# Fitting a nanobody to a polyketide cyclase

The site on this polyketide cyclase posed a problem of mixed chemistry. Aliphatic, aromatic and methionine side chains lay among carboxylates, amides and histidines, so a nanobody had to cover greasy surface while compensating polar groups for the water they lost. Every structure and effect on binding described here was computed, not measured.

Target sequence: MTNTSSLQAQKEIAVDFLQLVVAGSIDEAYDNYVNMHGKHHNVYFSSEFASLKHGMIENHAQFPNKRLMVKNVLGDGNLVAVHSNLILKSNEPGMAIIHIFRFDKGKIIEMWDIGQAIPVDSPNRLGAF

Starting nanobody: QVQLQESGGGLVQPGGSLRLSCAASGFTFSKYLMSWVRQAPGEGREWVSYISSDGSYTYYARSVKGRFTIARDNVKNTLYLLMDSLKSDDTAVYYCARINPILLTSIAEIHWGQGTQVTVSS

Structure prediction before any mutation:
């Protein structure tokens, strides 16, 4: 039976992975936490993690001052979902995103991403968060 | 405004070669991953190849791997697709595309060129 400390460790890894990527420490994020034989589901890159890793390096070169504000972290079994606000440039409302991570033996083996751009004007006065 | 203009398409016999070019303007070309996407008659779009901003990472669809070569010239702001050993199945409109995914998400801004026709027939 998977114990609570294993799930908590997976949640901490998922958040730290994202914070390292946002800070531009992408090699460190992948070296620490990712099984590079795994796969991802970003629809703009081929499925191997090497492709996504390189894409994240390019994203950081384009947006070096990103901020990620984690809102909710949910987990069940070997899956963790991280709900966050990603701001690419200051003074923009950013994006509402969810990353889902599958873990095996303490490493990320599968990743999904889902997001929506937050409009500057919205009839929803409570916003996306 | 982003502008992408393809050229170099045409009619070629099976086994032949073509070189496609895409002239880019209206953005800092050297900062963007660039793609070739094709659409055959009555088919959906197929990602043929892409190349990272500095040229260090490339992807090829299995159908073209070993026959096509993507390249970029960041001084001339030009993307290339060198197509060798062409087959009838390569007949399509080929589009140059700037795909700017927000890489922590699957949201992207996509700008398409007008396309260039490649026809492979005997």
């Amino acid at each position: 039976m998977t114990n609570t400390s294993s799930l908590q460790a997976q949640k901490e890894i998922a958040v730290d992975f994202l914070q390292l990527v946002v800070a531009g420490s992408i090699d460190e994020a992948y070296d620490n936490y990712v099984n590079m034989h795994g796969k991802h589901h970003n629809v703009y890159f081929s499925s191997e993690f090497a492709s996504l890793k390189h894409g994240m390096i390019e994203n950081h070169a384009q947006f070096p001052n990103k901020r990620l504000m984690v809102k909710n972290v949910l987990g069940d079994g070997n899956l963790v979902a991280v709900h966050s606000n990603l701001i690419l440039k200051s003074n923009e409302p950013g994006m509402a995103i969810i990353h889902i991570f599958r873990f095996d033996k303490g490493k990320i083996i599968e990743m999904w991403d889902i997001g929506q751009a937050i409009p500057v004007d919205s009839p929803n006065r409570l916003g996306a968060f | 405004q982003v502008q992408l203009q393809e050229s170099g398409g045409g009619l070629v016999q099976p086994g032949g070669s073509l070189r496609l070019s895409c002239a880019a303007s209206g953005f800092t070309f050297s900062k963007y991953l660039m793609s070739w996407v094709r659409q055959a008659p009555g088919e959906g779009r197929e990602w043929v190849s892409y190349i990272s901003s500095d040229g260090s990472y490339t992807y090829y669809a299995r159908s073209v791997k070993g026959r096509f070569t993507i390249a970029r010239d960041n001084v001339k702001n030009t993307l290339y697709l060198l197509m060798d050993s062409l087959k009838s199945d390569d007949t399509a409109v080929y589009y140059c595309a700037r795909i700017n995914p927000i890489l922590l998400t699957s949201i992207a801004e996509i700008h398409w060129g007008q396309g260039t026709q490649v026809t492979v027939s005997s």

Residues are numbered sequentially along each chain, not by an antibody convention. Each mutant was built on and compared with the baseline, the best design up to that point.

## 1. A108I

Binder A108, in CDR3, rested against target Y44. Changing it to isoleucine was predicted to diminish binding. The mutant could not be placed reliably on the target, so crowding by the branched side chain remained only a guess.

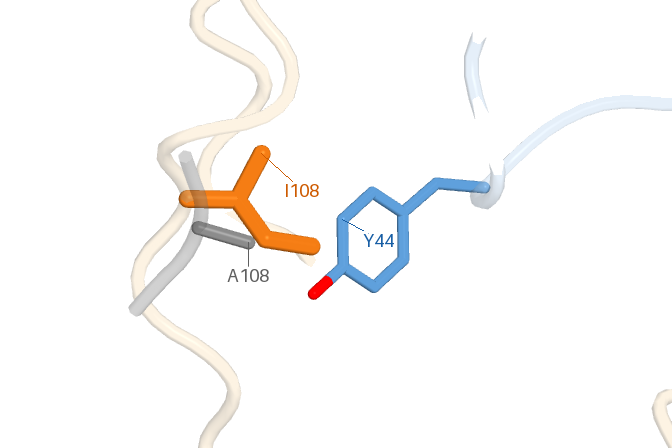
A108I beside target Y44, with the old side chain in gray, the new one in orange and the target in blue. Each close-up shows one of several predicted models, with close polar atoms joined by dashes; the text counts only contacts that most of the models share.

## 2. S106V

Valine replaced S106, a CDR3 residue that hydrogen-bonded to target D113 and the backbone of target V43. Predicted affinity decreased. No trustworthy arrangement of the complex emerged, though the missing hydroxyl was a plausible cause.

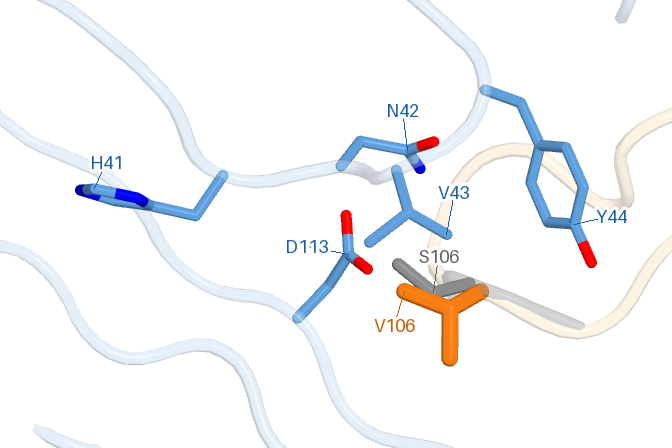
S106V with target H41, N42, V43, Y44 and D113.

## 3. L33R

In CDR1, L33 lay against target F45 and was changed to arginine. This mutant was expected to be a stronger binder, and it became the baseline.

R33 hydrogen-bonded to the backbone of target Y44. Elsewhere, binder S56 bonded to target H54, binder S106 rearranged its bonds, and binder D54 no longer sat near the like charge of target E58. Both the new bonds and the reduced repulsion may have helped.

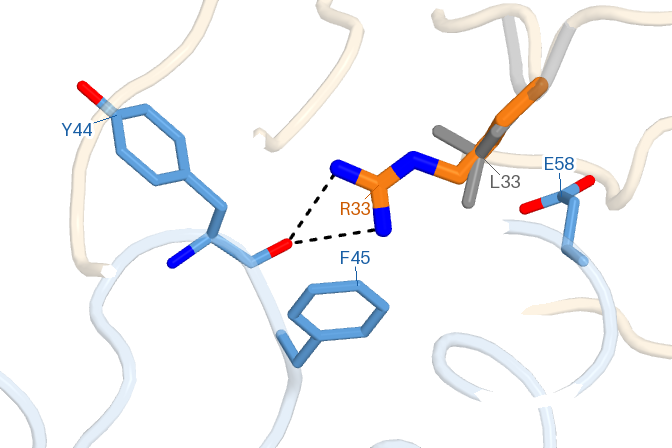
L33R with target Y44, F45 and E58.

## 4. L103A + I107L

Two CDR3 residues changed together: L103, which touched target F45, G55, M56 and N59, and I107, which touched target M95, G115 and Q116. Predicted affinity increased, and both changes were carried forward.

A103 kept the leucine's packing partners except N59, and its backbone bonded to target N42. L107 touched the same residues as before, while binder S106 regained its bond to target V43. A smaller residue at 103 may have let the loop settle, but neither change could be credited alone.

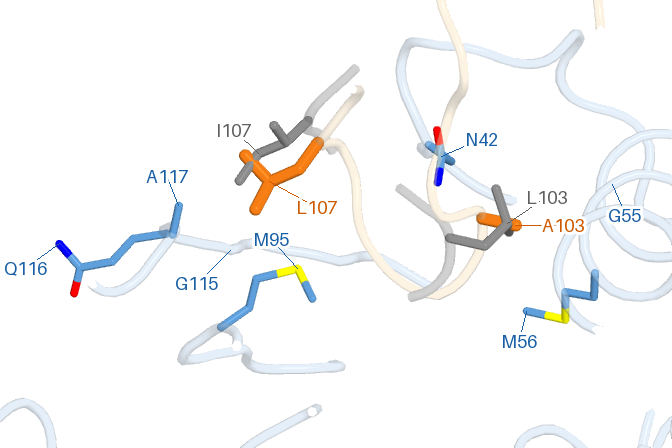
L103A + I107L among target N42, G55, M56, M95, G115 and Q116.

## 5. A103W + L107I

Tryptophan replaced A103, which contacted target N42, F45, G55 and M56, while L107, on target M95, G115 and Q116, reverted to isoleucine. The pair was predicted to bind worse.

W103 reached target V21 and bonded to target N59, but its backbone bond to N42 was gone, as was the bond from binder S106 to target V43. Position 107 kept its partners. The bulky indole perhaps displaced the loop, although the reversion could also have contributed.

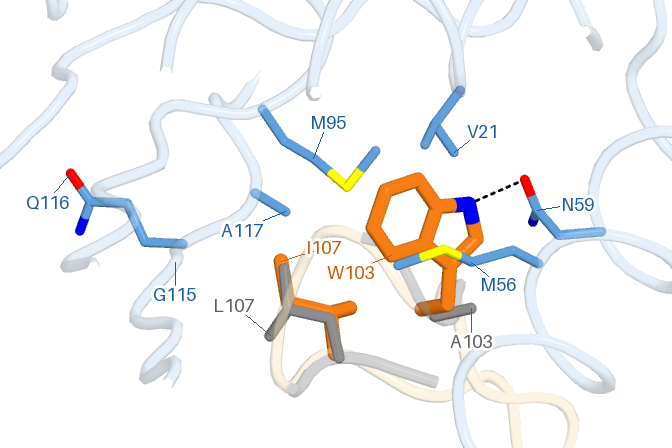
A103W + L107I among target V21, M56, N59, M95, G115 and Q116.

## 6. A103D

Here A103 alone, bonded to target N42 and nestled against F45, G55 and M56, became aspartate. The change was predicted to be damaging. D103 touched target M56 and N59 but lost the other partners. A carboxylate was probably costly to strip of water in this largely nonpolar spot.

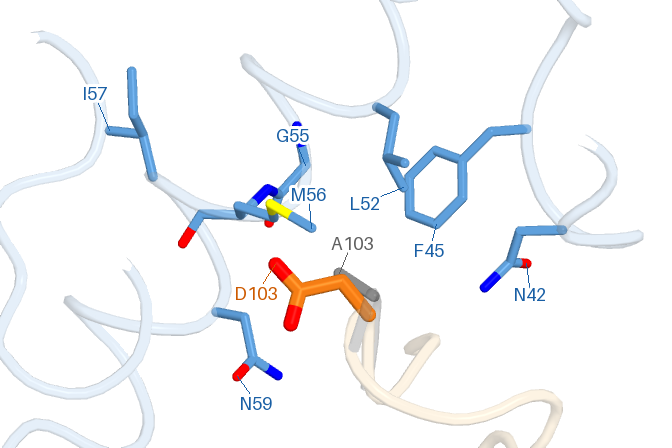
A103D with target N42, F45, G55, M56 and N59.

## 7. S52Q + L104T

Binder S52, in CDR2, only grazed target H54 and E58, whereas L104 sat against target V21 and L86, its backbone bonded to target H99. With glutamine and threonine in their respective places, the mutant was expected to be a weaker binder.

Q52 leaned on H54. T104 kept the backbone bond but lost the nonpolar contacts, and neighboring A103 lost its bond to target N42. Threonine was probably too short and polar, though its effect was not isolated.

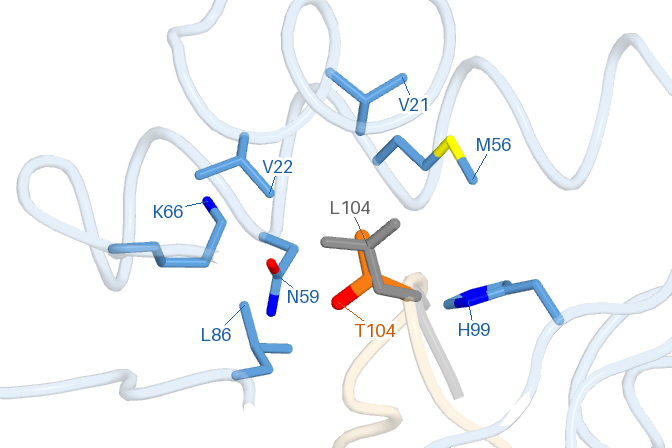
L104T with target V21, L86 and H99 among the surrounding residues.

## 8. K31Q + S106M

Glutamine replaced K31, whose backbone bonded to target Q62, and methionine replaced S106, the partner of target V43 and D113. Predicted affinity decreased sharply.

Q31 preserved its backbone bond. M106 pressed against V43 and D113, but of the serine's hydrogen bonds it retained only the one from its own backbone. That made the lost hydroxyl the likelier cause, without clearing K31Q.

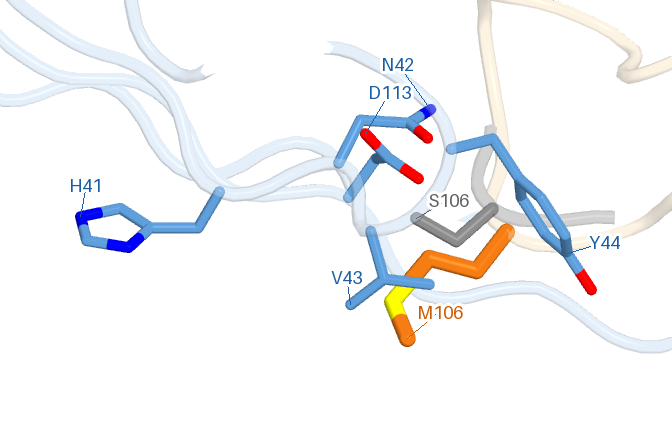
S106M with target H41, N42, V43, Y44 and D113.

## 9. T105V

Binder T105 touched target I97 and hydrogen-bonded to target N42 and the backbone of G115. Valine, similar in shape but with a methyl in place of the hydroxyl, was predicted to boost binding and joined the baseline.

V105 kept only the I97 contact, while binder S106 picked up a bond to N42. Binder Y57 and Y59 also engaged target E48 and S46, respectively. A nonpolar group probably suited I97 better, and since hydrogen bonds must compete with water, losing these may have cost little.

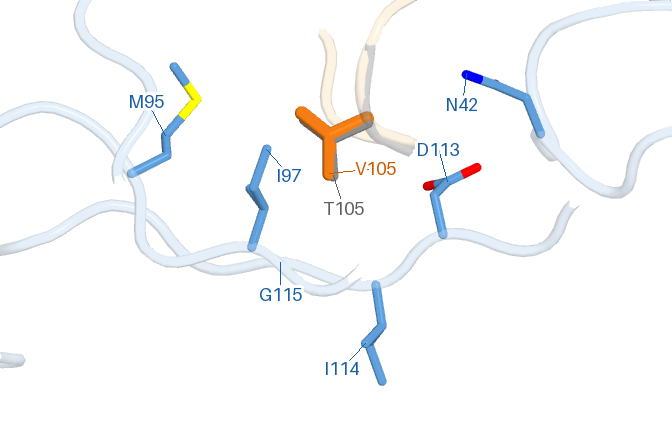
T105V with target N42, M95, I97 and G115.

## 10. I99M

At the base of CDR3, I99 lay against target Y44. Substituting methionine was predicted to be severely damaging. M99 still touched Y44, and contacts were even added elsewhere, so the interface did not explain the drop. Possibly the branched isoleucine braced the loop better than a flexible chain could.

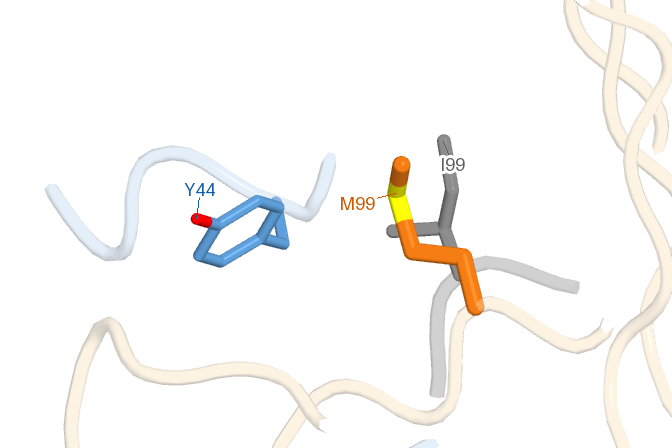
I99M beside target Y44.

## 11. S52T + L104R

Threonine replaced S52, at the fringe of target H54 and E58, and arginine replaced L104, which contacted target V21, L86 and H99. This mutant was predicted to bind far worse.

T52 touched H54. R104 kept the leucine's partners and extended to target L18 and L68, while binder R33 traded its bond to target Y44 for a salt bridge with E58. Burying a charge among aliphatic side chains probably outweighed the added contacts, although S52T may have shared the blame.

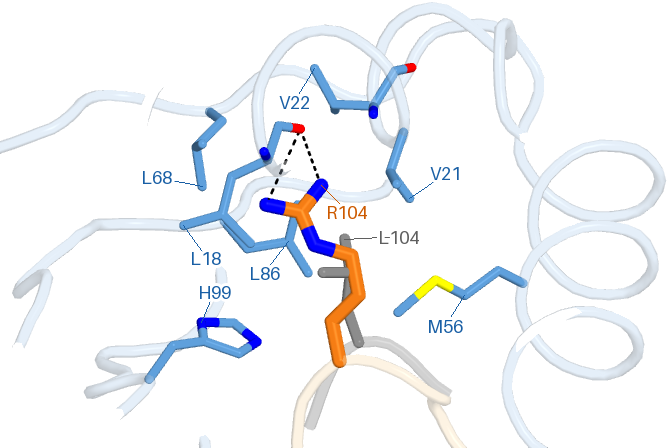
L104R among target L18, V21, L68, L86 and H99.

## 12. S106T

By now, binder S106 bonded to target N42, V43 and D113 and touched Y44. Threonine, which keeps the hydroxyl and adds a methyl, was predicted to diminish binding. T106 held on to N42, Y44 and D113 but lost the bond to the V43 backbone, suggesting that size mattered here as well as polarity.

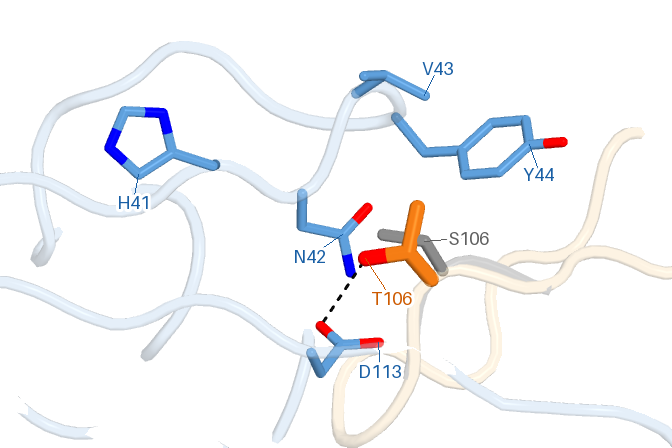
S106T with target H41, N42, V43, Y44 and D113.

## 13. Y50T + Y57V

In CDR2, Y50 bonded to target S51, and Y57 bonded to target E48 while lying across S51 and H54. When they became threonine and valine, predicted affinity decreased.

Neither new residue maintained contact with the target, and binder R33 and W47 lost their interactions with target Y44. The shorter side chains apparently could not span the gap, though which tyrosine mattered more was unresolved.

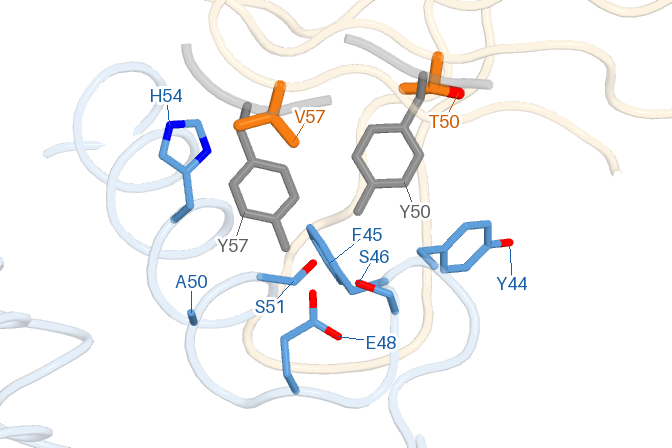
Y50T + Y57V with target Y44, S46, E48, S51 and H54.

## 14. S106W

Tryptophan took the place of S106 amid target N42, V43, Y44 and D113. The result was expected to be a much weaker binder.

W106 bonded to the backbones of target H41 and D113 but gave up the serine's bonds to N42 and V43. Binder I102 and L107 also lost their holds on target N59 and Q116, respectively. Accommodating the ring probably disturbed the wider loop.

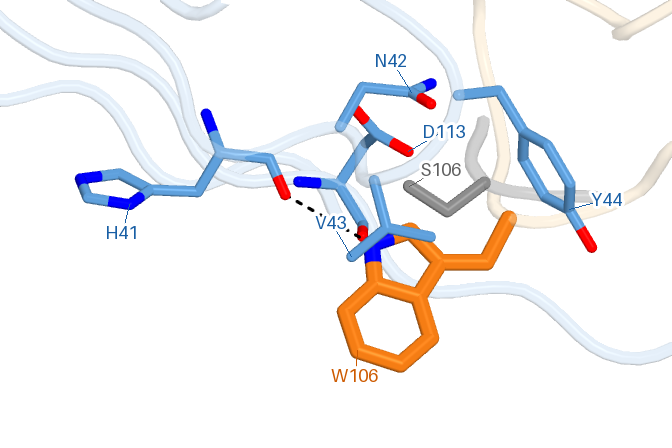
S106W with target H41, N42, V43, Y44 and D113.

## 15. D54L

Binder D54 made only glancing contact with target H54. Leucine was predicted to be tolerated, with no clear benefit, and was not kept. L54 merely brushed target E58, so this position seemed too peripheral for its chemistry to matter much in this baseline.

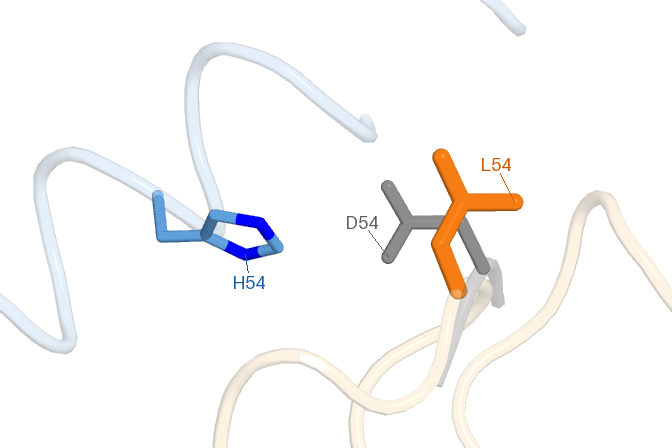
D54L near target H54.

## 16. K31Y

Tyrosine replaced K31, which bonded through its backbone to target Q62. Predicted affinity was essentially unchanged, and the baseline stood. Y31 kept that bond, presumably because it needed no particular side chain, and the contacts gained and lost elsewhere may have balanced out.

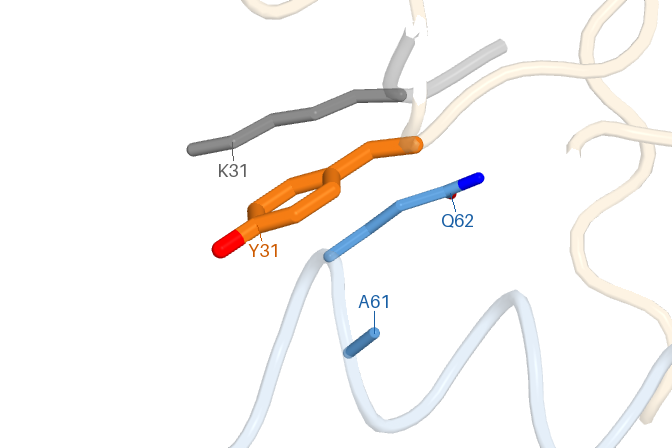
K31Y near target A61 and Q62.

## The final design and what the target favored

The best design carried L33R + L103A + T105V + I107L. It was predicted to bind far better than the starting nanobody, and its interface was modelled with confidence.

Final sequence: QVQLQESGGGLVQPGGSLRLSCAASGFTFSKYRMSWVRQAPGEGREWVSYISSDGSYTYYARSVKGRFTIARDNVKNTLYLLMDSLKSDDTAVYYCARINPIALVSLAEIHWGQGTQVTVSS

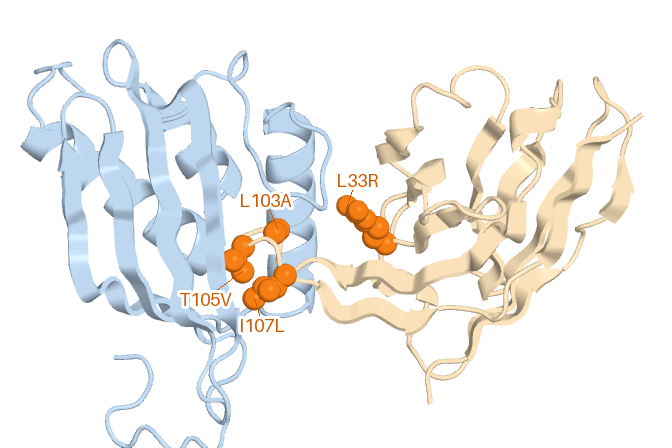
The whole final complex, with the target in pale blue, the binder in pale orange and the side chains that differ from the start as orange spheres.

The predictions favored an interface carried by CDR3, with each side chain matched to its own patch. Small residues suited binder positions 103 and 106: alanine against target F45, G55 and M56, and serine among target N42, V43 and D113. Aliphatic residues suited the nonpolar surfaces, with binder L104 on target V21 and L86, V105 on target I97, L107 on target M95, and I99 and A108 on target Y44. Outside CDR3, the predictions favored arginine at 33 and keeping the tyrosine pair at 50 and 57, while 31 and 54 each tolerated a very different residue.

They argued against anything larger than serine at 106, charge at 103, extra bulk at 108 and methionine at 99. Less certainly, because the changes came in pairs, they also disfavored a large ring at 103 and a polar or charged side chain at 104.